Antibody mutations against Na(+)-translocating NADH-quinone reductase subunit B

The target is Na(+)-translocating NADH-quinone reductase subunit B.

Target sequence (its residues carry no prefix): MIKFLMSSIAKQPISIDKLEVQSFEMNVYLVKLHTLHSAGFVYDKNDRPMRFHNSQQVRDAFEQCDVKEAVMVHDSPYDEMVGNPNKAEQSTEMPFSMQQPY

Starting antibody Fv (heavy chain H: and light chain L:, each numbered sequentially): VH: EVQLVESGAEVKKPGSSVKVSCKASGGDFKYYAISWVRQAPGQGLEWMGRILPFTDVARYAQKFQGRVTITADESTSTAYMELSSLRSEDTAVYYCARGINDGSKFILAYWGQGTTVTVSS VL: QSALTQPASVSGSLGQSVTISCTGTSSNIGGYDSVSWYQQHPGKAPNLMIYDSKRASGVSNRFSGSKSGNTASLTISGLQAEDEADYYCSSPDNRKDLVFGGGTKLTVL

All structures and outcomes here are computed predictions, with none measured in the laboratory.

Problem: Would you expect H:L52I + L:K96Y to loosen this antibody's hold on the target?

Solution: Yes, the predicted hold is far looser, and the starting antibody remains the current lead. H:L52 in CDR-H2 rests against target D60, while L:K96 in CDR-L3 forms a salt bridge with E63. Tyrosine cannot supply that positive charge, which may explain the loss, but the design has no reliable pose from which to read new contacts.

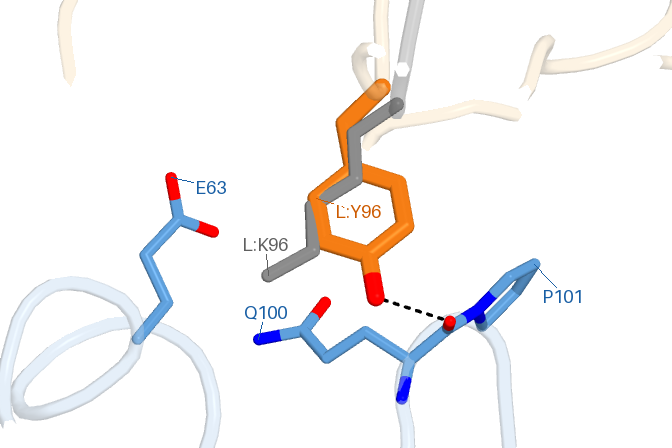
L:K96Y beside target E63, Q100 and P101, with the old side chain gray, the new one orange and target residues blue. Here and below, any dashes link polar atoms that lie close in one sampled model; only those that persist from model to model count as bonds in the text.

Problem: Give a verdict on H:F54Y + H:T55F: tighter, looser, or the same binding?

Solution: Much looser, by prediction. In CDR-H2, H:F54 nestles among the nonpolar target residues M6, M50, F52 and A61, and H:T55 touches A10. The design cannot be placed with confidence. A hydroxyl in this greasy patch, a bulky ring next door, or both could spoil the fit.

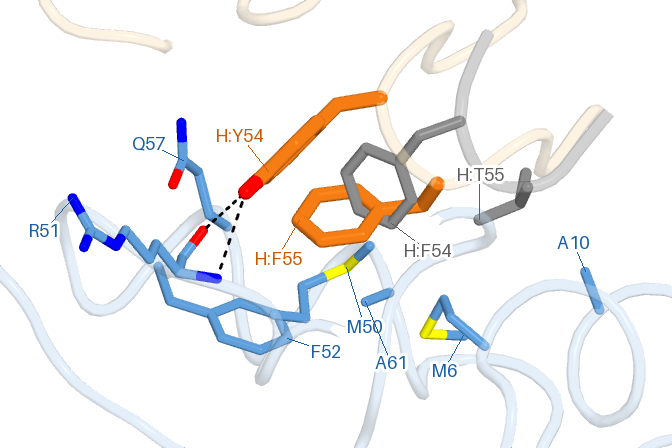
H:F54Y + H:T55F with target M6, A10, M50, R51, F52, Q57 and A61.

Problem: Determine whether binding rises after H:L52K + L:Y32V.

Solution: No, predicted binding falls steeply, leaving no trustworthy pose. Lysine might seem a good partner for target D60, which H:L52 touches, but burying a charge is costly unless the geometry suits it. In CDR-L1, valine also removes the ring that L:Y32 lays against P101. Either mutation could be responsible.

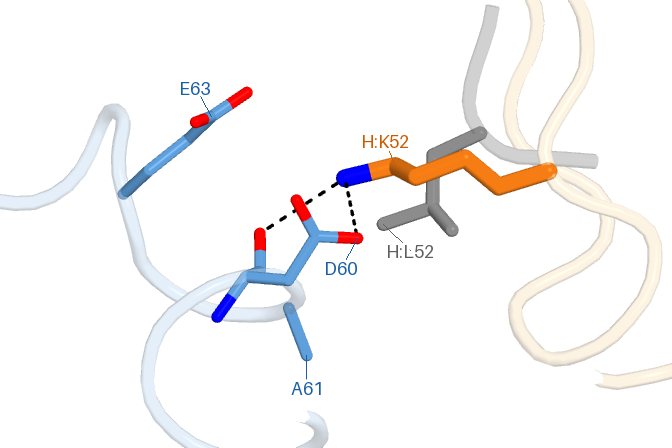
H:L52K with target D60, A61 and E63.

Problem: Is H:D56E + H:I100G harmful or helpful to the complex with the target?

Solution: Helpful in the prediction, and this design becomes the current lead. In CDR-H2, H:D56 touches target K11 and forms a salt bridge with it. Glutamate, one carbon longer, keeps both contacts, touches S7 and adds a bridge to K45. Elsewhere, H:D28 gains packing and a hydrogen bond with H53, and H:K30 pairs with D44. Longer reach is a plausible explanation, although H:I100G, with no stable contact before or after, could contribute by changing how CDR-H3 bends.

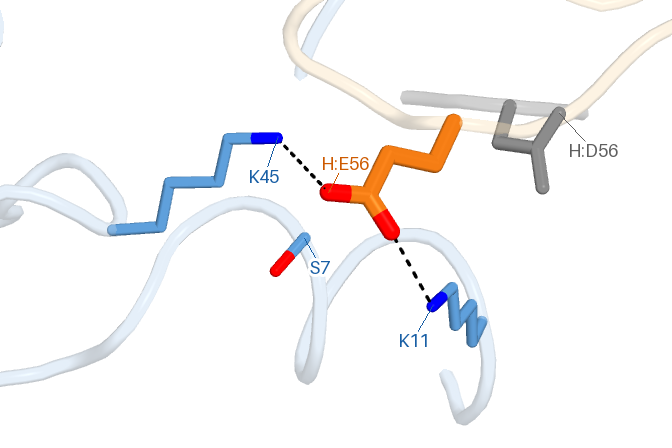
H:D56E with target S7, K11 and K45.

Problem: Estimate whether H:A58T + H:I107T improves, impairs, or maintains binding.

Solution: It likely impairs binding, with a large predicted loss. Neither H:A58 in CDR-H2 nor H:I107 in CDR-H3 touches the target consistently in the current lead, and the new design's placement is uncertain. The contacts do not explain this result.

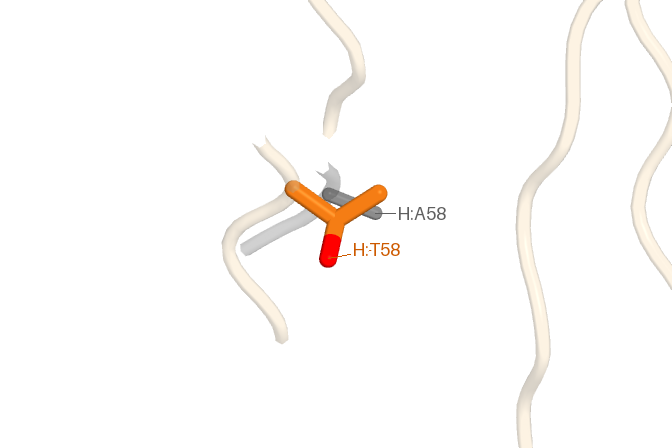
H:A58T laid onto the current lead's pose, with no target residue near enough to draw.

Problem: Does H:Y31A + H:R59K undermine what the current lead already does well against the target?

Solution: Yes, it severely undermines predicted binding, and no dependable pose emerges. H:Y31 in CDR-H1 lies along target M50, R51, F52, H53 and Q57, hydrogen bonding to the R51 backbone and, through its own backbone, to Q57. H:R59 in CDR-H2 only grazes Q64. Losing the broad aromatic side chain seems the likelier cause, though the two mutations are not tested apart.

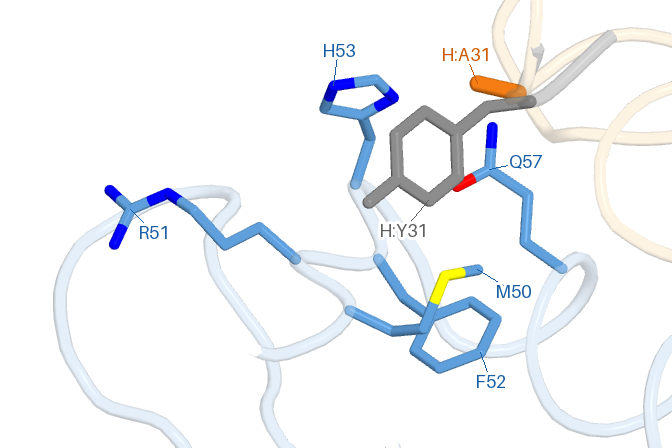
H:Y31A laid onto the current lead's pose, with target M50, R51, F52, H53 and Q57.

Problem: Would you expect H:L52V + H:A58T to loosen the antibody's hold on the target?

Solution: No, the predicted hold is far tighter, and both mutations join H:D56E + H:I100G in the current lead. H:L52 only brushes target D60 by this stage, and the shorter valine has no stable contact. H:T58 gains a hydrogen bond to Q64 through its own backbone, where alanine has no lasting partner.

The whole pose also shifts. H:Y31 hydrogen bonds to H53, H:F54 meets Q57, and H:R50 regains the salt bridge to E63 present in the starting antibody. The contacts of H:D28 with H53 and H:K30 with D44 disappear. This suggests that CDR-H2 settles into a better position. Since H:A58T also appears in the unsuccessful pairing with H:I107T, threonine here does not guarantee a gain.

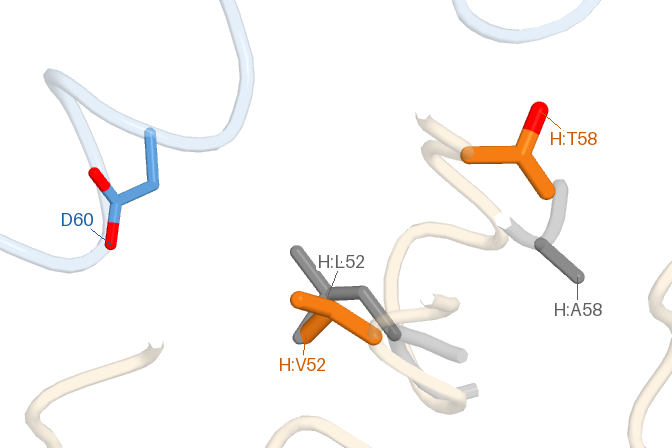
H:L52V + H:A58T with target D60.

Problem: Give a verdict on H:Y31M + H:E56T: tighter, looser, or the same binding?

Solution: Far looser in the model. H:M31 spreads over target M50, F52, H53 and Q57, and its backbone bonds to Q57, but it lacks tyrosine's hydrogen bond to H53. H:T56 gives up the bridge to K45. As the pose moves, H:D28 recovers H53, H:F54 trades Q57 for M6, H:R50 loses E63 and H:T55 loses M6. Broader packing apparently fails to repay these losses.

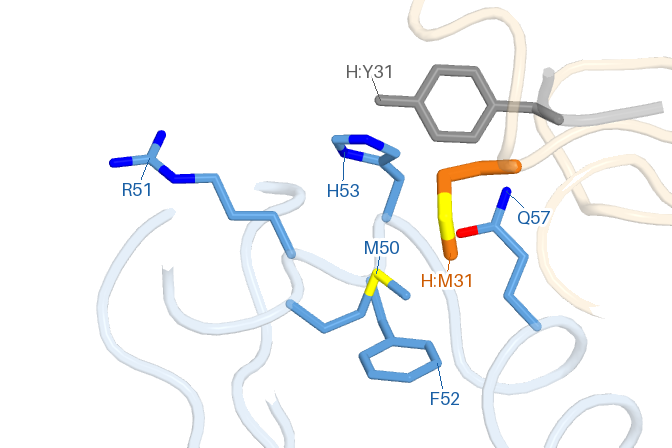
H:Y31M with target M50, R51, F52, H53 and Q57.

Problem: Determine whether binding rises after H:R50Q + H:F54I.

Solution: No, computed binding drops sharply, and the pose is unresolved. Neutral glutamine cannot reproduce the salt bridge from H:R50 in CDR-H2 to target E63. Isoleucine remains hydrophobic but lacks the flat ring that H:F54 presents to M50, F52 and Q57. Charge, shape or both may matter.

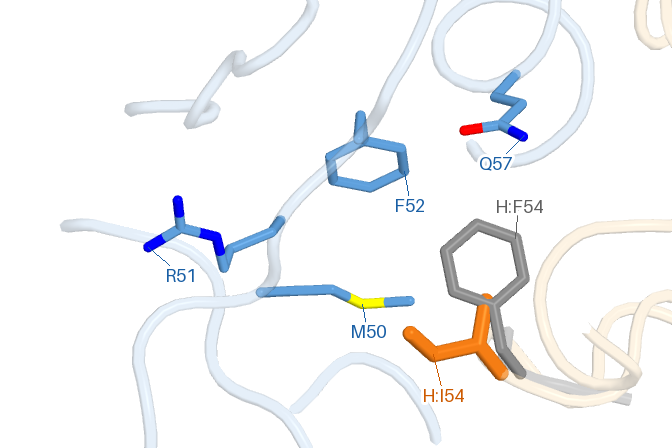
H:F54I with target M50, R51, F52 and Q57.

Problem: Is H:T55A + L:S34Y harmful or helpful to the complex?

Solution: Harmful, by a wide predicted margin. Alanine keeps the contacts of H:T55 with target M6 and A61, while L:S34Y in CDR-L1 swaps a glancing touch on Y102 for one on P101. H:Y31 loses its hydrogen bond to H53, which may outweigh new packing of H:Y31 against Q57, H:V52 against D60 and L:K96 against E63. The mutated residues' own contacts explain little.

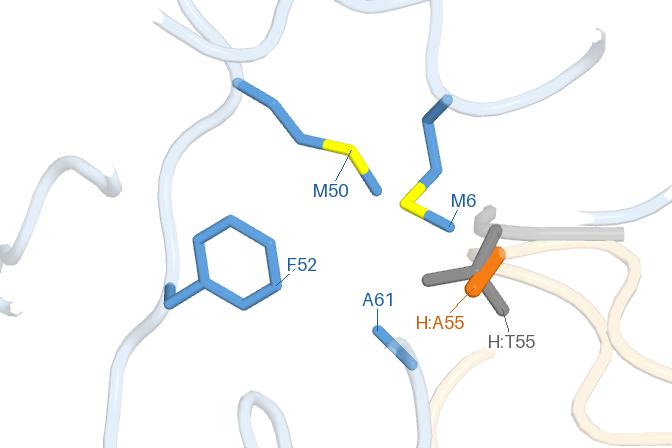
H:T55A with target M6, M50, F52 and A61.

Problem: Estimate whether H:E56G + L:D93T improves, impairs, or maintains binding.

Solution: It is predicted to impair binding greatly, with no convincing pose. Glycine removes the carboxylate that H:E56 offers target K45 and may make CDR-H2 more flexible. L:D93 in CDR-L3 has no regular target partner, so the heavy-chain mutation is the stronger suspect, though an indirect light-chain effect is possible.

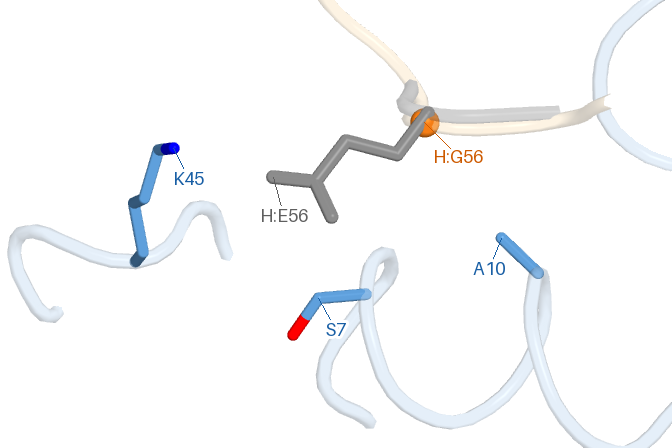
H:E56G with target S7, A10 and K45.

Problem: Does H:V57L + H:F106Y undermine what the current lead already does well?

Solution: Yes, modelled binding is much weaker. Leucine still meets target A10 and A61, as H:V57 does, but its CDR-H2 neighbors suffer: H:T55 leaves A61 and H:T58 loses its backbone bond to Q64. The larger side chain may nudge the loop away. In CDR-H3, H:F106 skims Q100 and Y102, whereas tyrosine finds no stable contact. A new contact between L:D33 and Y102 does not rescue the design.

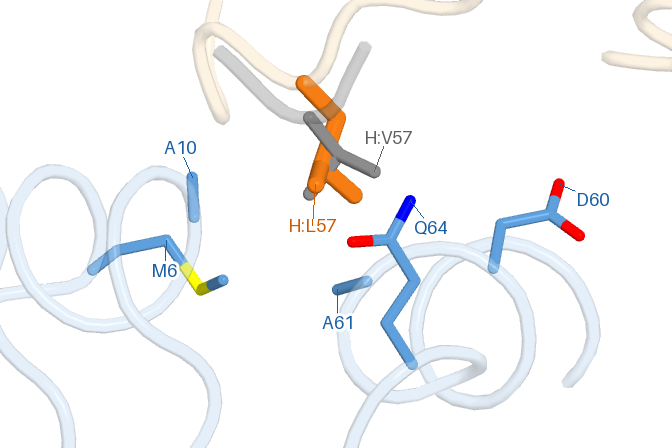
H:V57L with target M6, A10, D60, A61 and Q64.

Problem: Would you expect H:E56F + L:S34D to loosen the antibody's hold?

Solution: Yes, the predicted hold loosens greatly. H:F56 leans against target S7 in place of glutamate's salt bridge to K45, while L:D34 makes fuller contact with Y102 than serine does. The added packing seems a poor exchange for the charge pair, although the new aspartate may carry its own cost.

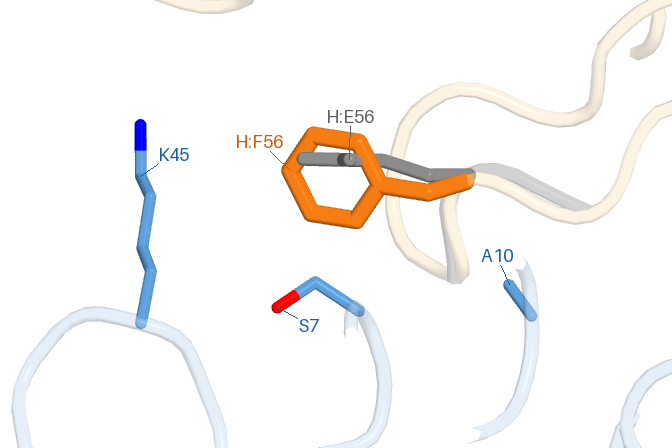
H:E56F with target S7, A10 and K45.

Problem: Give a verdict on H:T55S + H:E56G: tighter, looser, or the same binding?

Solution: Much looser, as computed, and without a reliable placement. Serine removes a methyl group from H:T55, which sits against target M6 and A61, and glycine removes the partner for K45. Every design that strips the charge from H:E56 has fared badly, suggesting that the acid matters, though each includes another mutation.

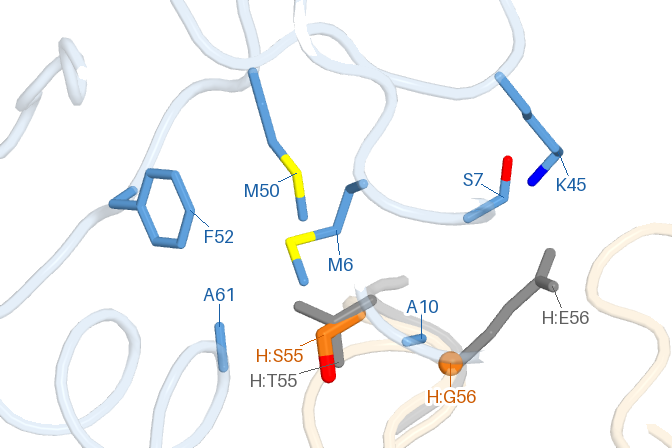
H:T55S + H:E56G with target M6, S7, A10, K45, M50, F52 and A61.

Problem: Determine whether binding rises after H:Y31N + H:V57N.

Solution: No, it is predicted to fall a long way, and the new contacts are uncertain. Asparagine can hydrogen bond, but may be too short to replace H:Y31 against target H53. In place of H:V57, it would offer a polar amide to the methyl groups of A10 and A61, probably a poor match.

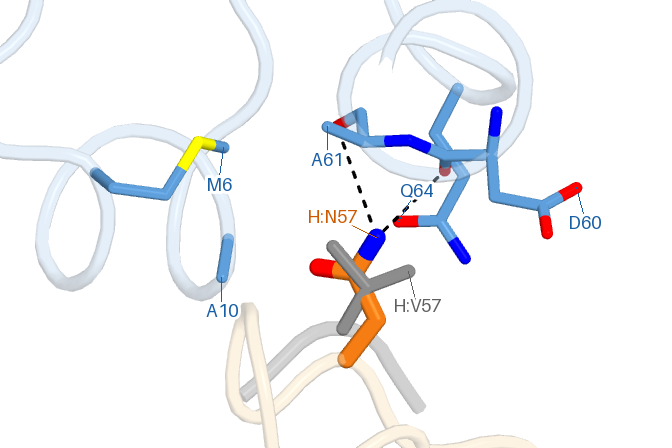
H:V57N with target M6, A10, D60, A61 and Q64.

Problem: Is H:R59Q + L:Y32F harmful or helpful to the complex?

Solution: Very harmful in the prediction, despite new contacts. H:Q59 hydrogen bonds to target Q64, which arginine only grazes. L:F32 meets Y102 where tyrosine has no lasting contact, and L:K96 settles against E63. However, H:R50 loses its salt bridge to E63, an indirect change that may outweigh these gains.

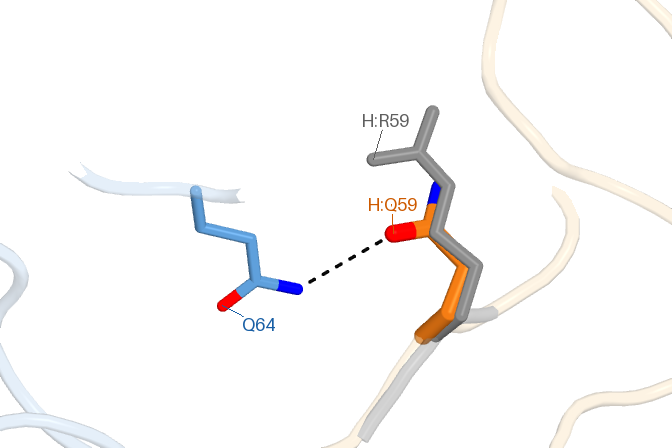
H:R59Q with target Q64.

Problem: Estimate whether H:F54M + H:K105N improves, impairs, or maintains binding.

Solution: It likely impairs binding, with a steep predicted decline and no credible pose. H:K105 in CDR-H3 lies against target D60 and forms salt bridges with D60 and E63, which short, neutral asparagine cannot do. Methionine replaces the rigid H:F54 ring beside M50, F52 and Q57 with a flexible chain. Either loss could account for the result.

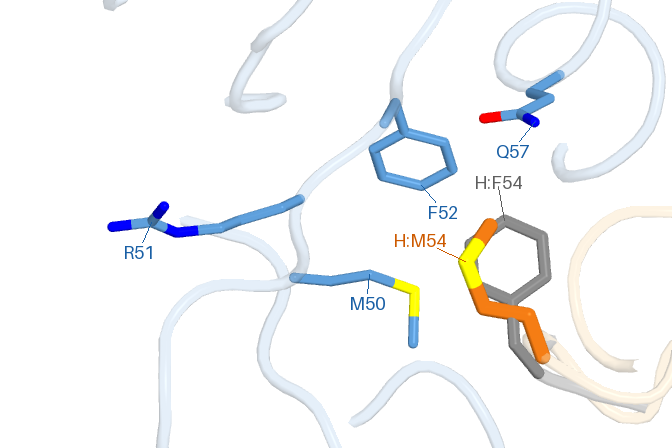
H:F54M with target M50, R51, F52 and Q57.

The best design overall carries H:L52V + H:D56E + H:A58T + H:I100G, with the light chain unchanged. It is predicted to bind far better than the starting antibody, and confidence in its modelled interface is moderate.

Final sequence: VH: EVQLVESGAEVKKPGSSVKVSCKASGGDFKYYAISWVRQAPGQGLEWMGRIVPFTEVTRYAQKFQGRVTITADESTSTAYMELSSLRSEDTAVYYCARGGNDGSKFILAYWGQGTTVTVSS VL: QSALTQPASVSGSLGQSVTISCTGTSSNIGGYDSVSWYQQHPGKAPNLMIYDSKRASGVSNRFSGSKSGNTASLTISGLQAEDEADYYCSSPDNRKDLVFGGGTKLTVL

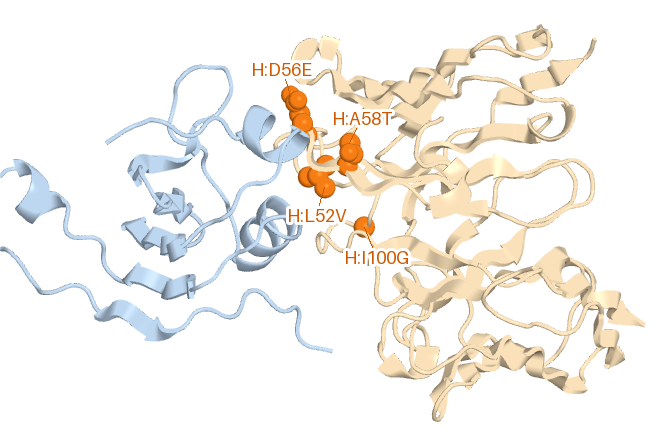
The whole final complex, with the target pale blue, the antibody pale orange and side chains that differ from the start as orange spheres.

The predictions favor an interface centered on CDR-H2, with help from CDR-H1 and CDR-H3. They favor complementary charges: H:R50 for target E63, H:K105 for D60 and E63, and a long acidic side chain at H:56 for K45. They also favor aromatic rings against the target loop from M50 to H53, with H:F54 covering M50, F52 and nearby Q57, and H:Y31 both touching and hydrogen bonding to H53.

Against the helical target residues M6, A10 and A61, the models prefer the compact, branched H:T55 and H:V57. Valine at H:52 together with threonine at H:58 supports a pose in which the antibody backbone reaches Q64. Because the mutations come in pairs, each single-position preference remains an inference. On that footing, the predictions argue against neutralizing the charged positions, replacing either ring, changing the size or polarity of H:T55 and H:V57, or accepting extra light-chain contact with Y102 at the expense of the heavy chain's salt bridges and hydrogen bonds.